# A minibinder interface with a DddA-like deaminase

## The starting design

The starting design is a helical minibinder of 76 residues that lays its second and third helices against a DddA-like double-stranded DNA deaminase toxin from Micromonosporaceae. All structures and outcomes here are computed, with each verdict resting on a prediction of the interface rather than on an experiment.

Target sequence: MPEGLTDAARDLPRRQAKDPTSGVALIGGERIPMRSGRDPDAAADLKPAYKLIATTTDHLEAKLAARMRRDHITQAAVVTNNPPCDYTPYGCEKILSRLLPAGARLAVYVRDDDGQVRHWRTYTGNGRAIA

Starting binder sequence: HRFDAERIERILDRLEEEIDEDDEEADAYELMIEGIRESLRAGNDPGVRFAISNLVENAKDEDDPDVQELRRILQQ

Structure prediction before any mutation:
């Protein structure tokens, strides 16, 4: 995990039932607090077929991917207090690379309730969902 | 409602073979097909219904017999 996220990972809240996922992104040395939750603009630049299946755009990682598309960010890291979803159909594990700009990289780290941080995955974008 | 996984898989195999690889949305159709397969394997009946509905709503040929069969399955 990048050193710039060490304190953020420690300070993430413990997740209670019904809490949104919380995280902090690191983009060019800047730390940006992030949360899951509805953002109707997160799918605005996706192909029509992907807008219909984009229930994952409420997820923190998908919202970060939308920011990366909008702001032309090619590298980011994020630490969260809940792993990316892998449910069927169209969980983040399946769809996130398609939401990221082609060649862009997003490194995801997860802090558990015991305070331990692990590297979840680094996603490389293929841009296939982008209109 | 329980879904007949073998019947649905055979329909999906035919639809997958019919995908026009030059269609810029071919990737999205493949993802929709795989979403149905994964939901079937997981026993996620609401997910199967949702994924079939998405495929049917995005079908290029509404009169395709396989698309119509999926519509009939949704009505069960």
């Amino acid at each position: 995990m990048p050193e710039g996220l060490t304190d953020a990972a420690r300070d993430l809240p413990r997740r209670q039932a019904k809490d949104p996922t919380s995280g902090v992104a690191l983009i060019g040395g800047e730390r940006i607090p992030m949360r899951s939750g509805r953002d109707p603009d997160a799918a605005a630049d996706l192909k029509p077929a992907y807008k219909l299946i984009a229930t994952t755009t409420d997820h923190l990682e998908a919202k970060l991917a939308a920011r990366m598309r909008r702001d032309h960010i090619t590298q980011a890291a994020v630490v969260t207090n809940n792993p990316p979803c892998d449910y069927t159909p169209y969980g983040c594990e399946k769809i996130l690379s398609r939401l990221l700009p082609a060649g862009a990289r997003l490194a995801v780290y997860v802090r558990d309730d015991d305070g331990q941080v692990r590297h979840w995955r680094t996603y490389t974008g293929n841009g296939r969902a982008i209109a | 409602h329980r879904f007949d996984a073998e019947r649905i898989e055979r329909i999906l195999d035919r639809l997958e073979e019919e995908i026009d690889e030059d269609d810029e949305e071919a990737d999205a159709y493949e993802l929709m097909i795989e979403g149905i397969r994964e939901s079937l394997r997981a026993g996620n009946d609401p997910g199967v219904r949702f994924a079939i509905s998405n495929l049917v709503e995005n079908a290029k040929d509404e009169d395709d017999p396989d698309v119509q069969e999926l519509r009939r399955i949704l009505q069960q």

On binder helix 2, Asp27, Ala28 and Leu31 gather around target Tyr50, while Met32 meets target Ala49 and Ile53. Salt bridges join Asp27 to target Arg98 and Arg128, and Glu38 to target Lys94. Binder Ser39 and Asn44 hydrogen-bond to target Thr88, and Phe50 and Ala51 of helix 3 rest on the adjoining target Pro89. Each candidate carries binder substitutions made on the parent, the best design so far.

## Helix 2 and its surroundings

Glu25→Met with Phe50→Met is inferior by the score. In the parent, loop residue Glu25 grazes target Pro48 and Ala49, and Phe50 lies against target Pro89 and Tyr90. The candidate cannot be placed reliably, and neither substitution can be blamed alone.

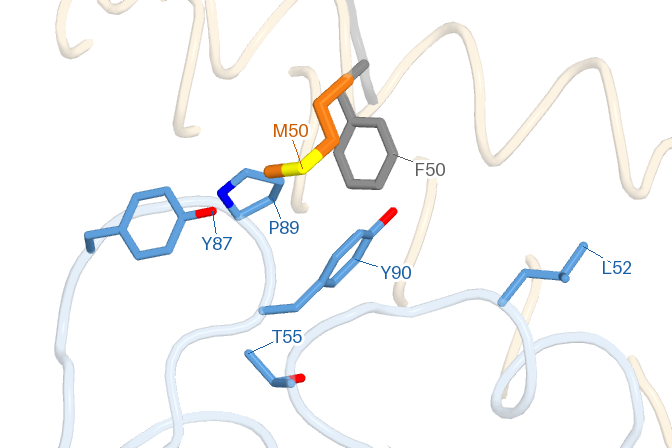
Phe50→Met, with the old side chain in gray, the new one in orange, and target residues including Pro89 and Tyr90 in blue. These views use one predicted model apiece and draw its polar contacts as dashes; some don't hold up in repeat predictions, and the text doesn't count them.

Ala28→Met with Ser39→Glu is predicted to impair binding. Longer side chains may crowd the sites where Ala28 meets target Tyr50 and Ser39 bonds to target Thr88, but no dependable pose confirms this.

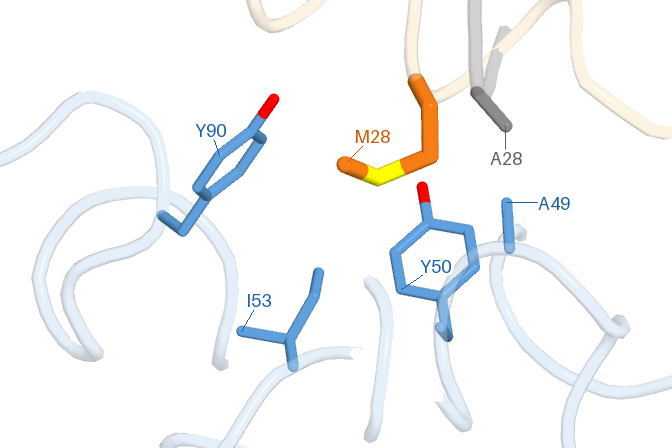
Ala28→Met with target Ala49, Tyr50, Ile53 and Tyr90.

With Glu25→Leu alone, the modelled interface deteriorates. A hydrocarbon replaces the carboxylate near target Pro48 and Ala49, and the binder's placement becomes uncertain. The parent's faint contacts there do not explain the loss.

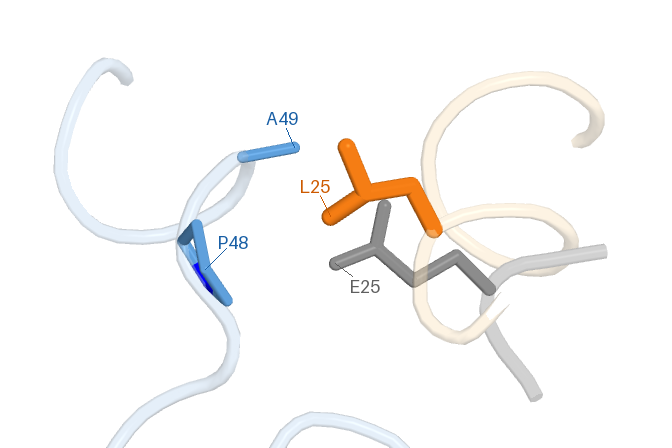
Glu25→Leu beside target Pro48 and Ala49.

The candidate combining Glu24→Tyr, Asp27→Tyr, Glu34→Gln and Asn44→Arg is far inferior by the score. It gives up the carboxylate paired with target Arg98 and Arg128 and the asparagine bonded to target Thr88. Removing acids near a basic surface is plausibly costly, although no trustworthy pose emerges.

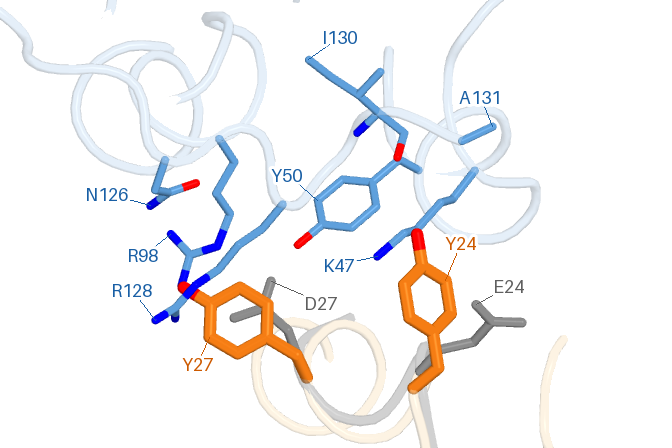
Asp27→Tyr and Glu24→Tyr, laid onto the parent's pose, near target Lys47, Tyr50, Arg98 and Arg128.

Gly35→Ser with Ala42→Phe is predicted to impair binding. The original residues only skim the target loop from Thr88 to Tyr90. Added bulk may fit poorly there, but the new arrangement is too uncertain to tell, and the starting design remains the parent.

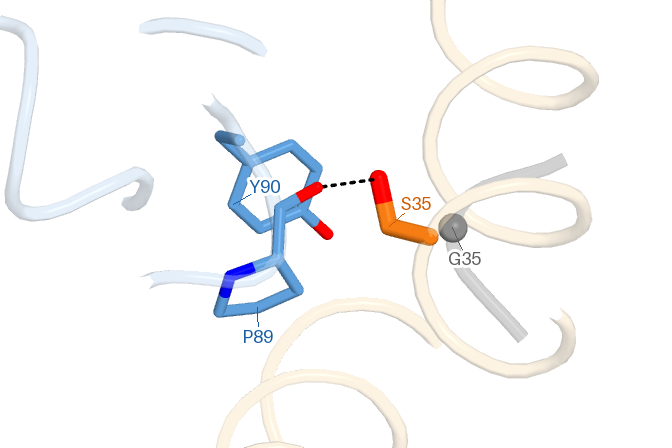
Gly35→Ser beside target Pro89 and Tyr90.

## Helix 3 and the loop before helix 2

Together, Gly47→Phe, Asn54→His, Asn58→Val and Gln68→Asp are predicted to improve binding. Marginal contacts along helix 3 become substantial: Phe47 covers target Tyr87, Thr88 and Pro89, and Val58 meets target Ala49. His54 lies against target Leu52, Thr56 and Tyr90, hydrogen-bonding to the last. Position 68 makes no lasting contact in either form.

Elsewhere, Glu25 gains a hydrogen bond to the backbone of target Ala49, while Ser39 and Asn44 lose theirs to target Thr88. The added packing probably outweighs that loss, though no single substitution can take the credit. This candidate becomes the parent.

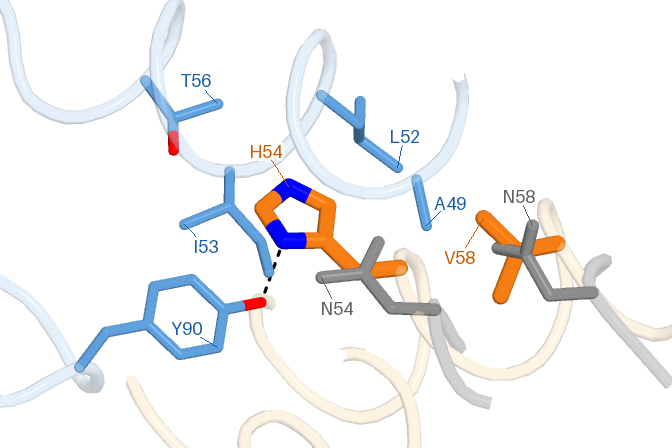
Asn54→His and Asn58→Val with target Ala49, Leu52, Thr56 and Tyr90.

On this parent, Glu25→Met makes the modelled interface deteriorate sharply. Glutamate runs along target Lys47, Pro48 and Ala49 and bonds to the Ala49 backbone, whereas methionine merely brushes Ala49. The site appears to need a good hydrogen-bond acceptor more than hydrophobic surface.

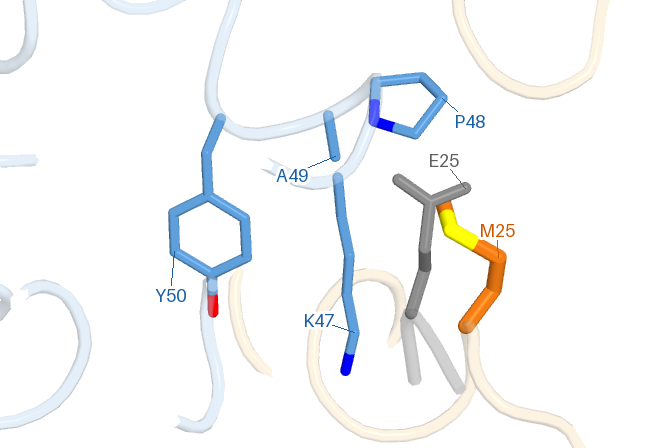
Glu25→Met with target Lys47, Pro48, Ala49 and Tyr50.

Ala51→Val leaves the score essentially unchanged and is not retained. Valine keeps alanine's contact with target Pro89 and also reaches target Tyr90. Losses elsewhere, including the backbone hydrogen bond from Glu24 to target Lys47, may offset the gain.

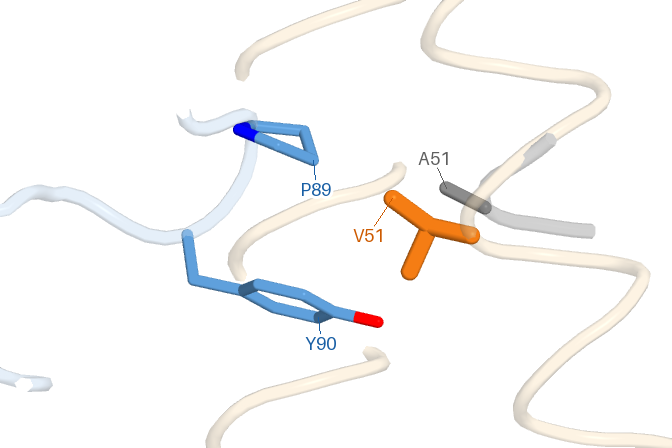
Ala51→Val beside target Pro89 and Tyr90.

The combination of Glu24→Pro, Glu25→Asn, Phe47→His and Glu57→Gln is inferior by the score. Pro24 preserves the backbone bond to target Lys47, and Gln57 stays against target Leu52. However, the shorter Asn25 loses its hold on the target, and His47 retains only target Pro89 from the patch that phenylalanine covers. Either loss could account for the decline.

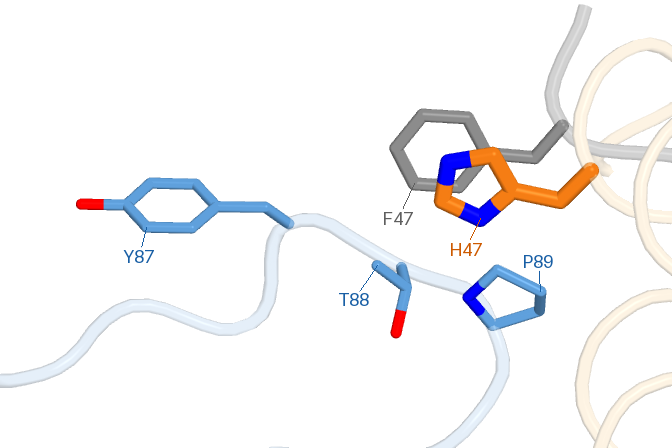
Phe47→His with target Tyr87, Thr88 and Pro89.

Ala28→Thr, Glu34→Arg, Phe47→Leu and Ala51→Leu are jointly predicted to impair binding severely. Thr28 gains a hydrogen bond to target Tyr50, but Asp27 loses its own, and Glu25 releases target Ala49. Although Leu51 reaches target Pro89 and Tyr90, Leu47 scarcely meets the loop that Phe47 covers. The cost may therefore be spread over several sites.

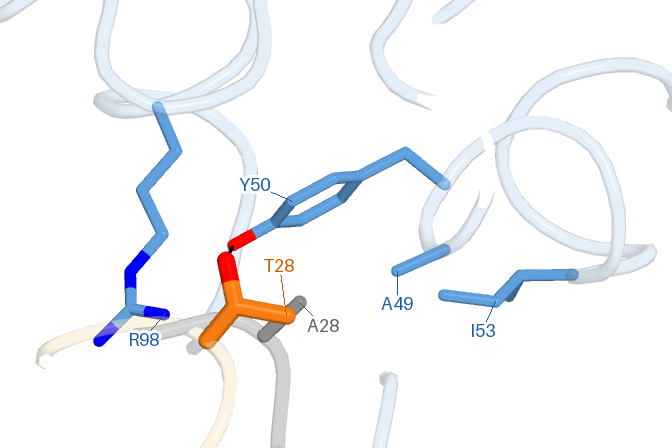
Ala28→Thr with target Ala49, Tyr50, Ile53 and Arg98.

## Opposite the target's Pro89 loop

With Phe50→Gln, the modelled interface improves. Phenylalanine contacts target Thr56 and Pro89; glutamine keeps only Pro89, while binder Leu31 gains contact with target Tyr90. The ring seems dispensable in this setting, and a more flexible side chain may let the helices settle. The substitution is carried forward.

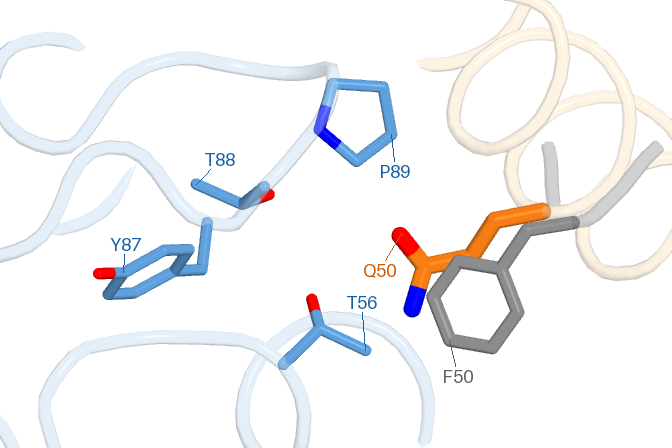
Phe50→Gln with target Thr56, Tyr87, Thr88 and Pro89.

Gln50→Leu with Ala51→Val is superior by the score and gives the next parent. Leu50 has only glancing contact with target Thr56 and Pro89, and Val51 meets target Pro89 and Tyr90, as Ala51 does by this stage. Helix 2 gains contacts with target Ala49, Ile53 and Arg98, but loses its packing and salt bridge with target Lys94. Valine may fill its site more fully, yet it was neutral on an earlier parent, so the gain can be assigned only to the pair.

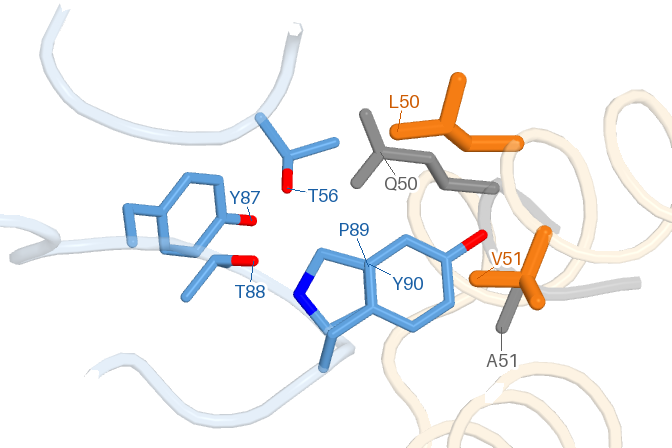
Gln50→Leu and Ala51→Val with target Thr56, Pro89 and Tyr90.

## Opposite the target's helix from Ala49 to Thr56

Met32→Val is predicted to impair binding greatly. Methionine spans target Ala49, Ile53 and Tyr90, whereas valine no longer reaches Ala49. Its short, branched side chain probably fills the space less well and is also less suited to a helix.

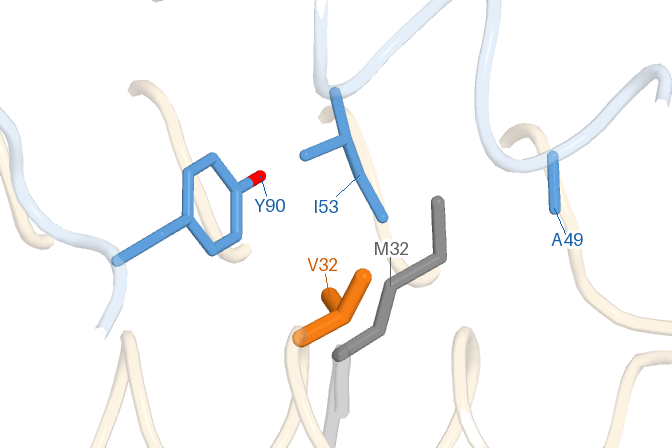
Met32→Val with target Ala49, Ile53 and Tyr90.

Val58→Phe is far inferior by the score. Both residues touch target Ala49, but with phenylalanine, Glu25 loses its packing there and Asp27 loses its backbone bond to target Arg98. The ring may be too large to fit without shifting the neighbouring contacts.

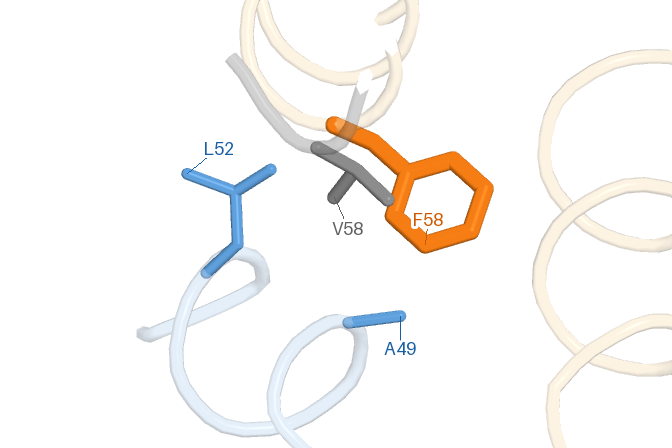
Val58→Phe beside target Ala49 and Leu52.

After His54→Ala, the modelled interface deteriorates markedly. A methyl group is unlikely to reproduce histidine's packing against target Leu52 and Tyr90 and cannot supply its hydrogen bond to Tyr90. The binder no longer has a well-defined position, which suggests that this side chain is an anchor.

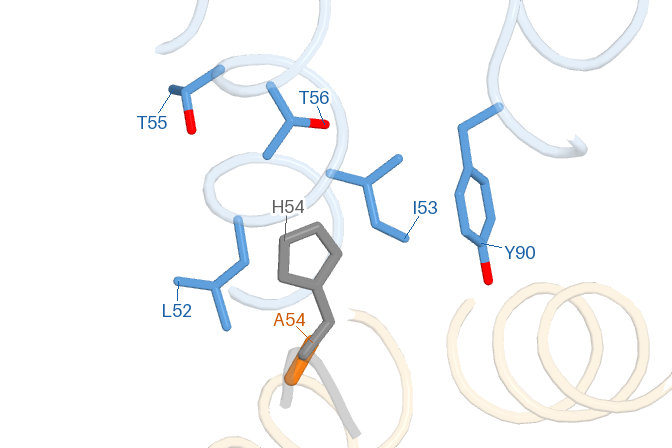
His54→Ala with target Leu52, Ile53, Thr56 and Tyr90.

A candidate bearing Asp27→Glu, Gly35→Met, Asn44→Ile and His54→Val is far inferior by the score. It lengthens the acid engaged with target Tyr50 and Arg98, adds bulk near target Pro89, and removes side chains that hydrogen-bond to target Tyr87 and Tyr90. Losing histidine might suffice, but the pose is unreliable and the effects cannot be separated.

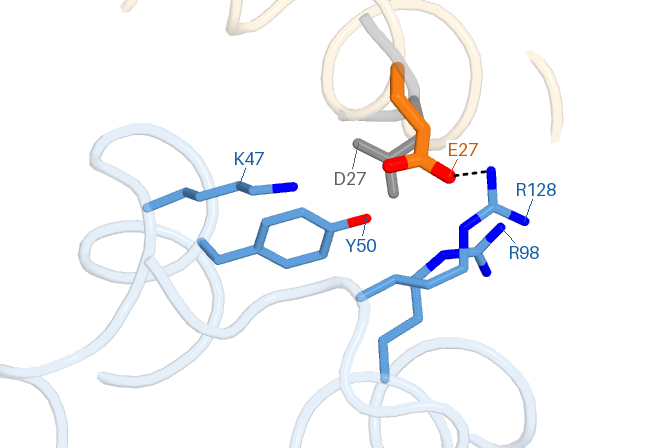
Asp27→Glu with target Lys47, Tyr50, Arg98 and Arg128.

Ala28→Leu with His54→Phe is predicted to impair binding strongly. Phenylalanine keeps a ring but cannot make histidine's hydrogen bond to target Tyr90, and leucine may crowd target Tyr50. Without a credible pose, both explanations remain inferences.

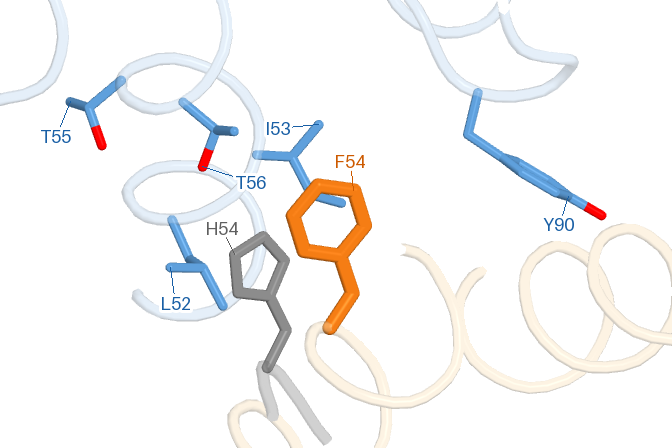
His54→Phe with target Leu52, Ile53, Thr56 and Tyr90.

## The interface as a whole

The best design is the parent produced by Gln50→Leu with Ala51→Val. It is far superior to the start by the score, and its interface is confidently predicted. Relative to the start, it carries Gly47→Phe, Phe50→Leu, Ala51→Val, Asn54→His, Asn58→Val and Gln68→Asp.

Final binder sequence: HRFDAERIERILDRLEEEIDEDDEEADAYELMIEGIRESLRAGNDPFVRLVISHLVEVAKDEDDPDVDELRRILQQ

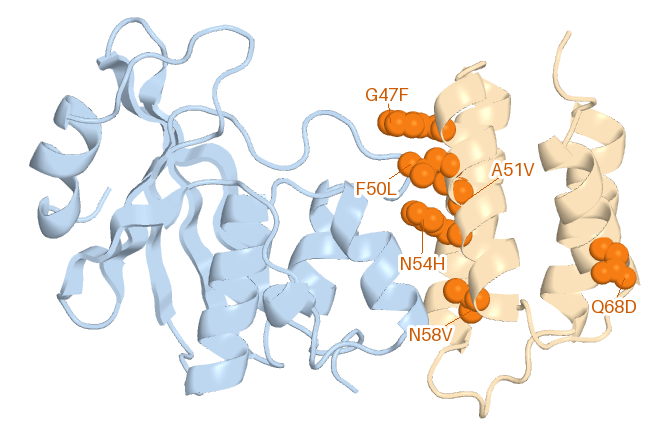
The final complex, with the target in pale blue, the binder in pale orange, and side chains that differ from the start as orange spheres.

The predictions favor a binder whose helix 3 bridges the target's Tyr87–Tyr90 loop and its helical surface at Ala49 and Leu52. This means a large aromatic residue at binder position 47, a ring capable of hydrogen bonding such as histidine at 54, and compact hydrophobic residues at 51 and 58. Position 50 need not be aromatic.

In and before helix 2, they favor Glu25 at the backbone of target Ala49, Asp27 at target Tyr50 and Arg98, a small residue at 28, and hydrophobic Leu31 and long, flexible Met32 against target Ile53 and Tyr90. They disfavor a hydrophobic residue at 25, shortening at 32 or 54, and a large ring at 58. Enlarging position 28 or replacing Asp27 or Phe47 also looks unfavorable, although that evidence comes only from combined substitutions.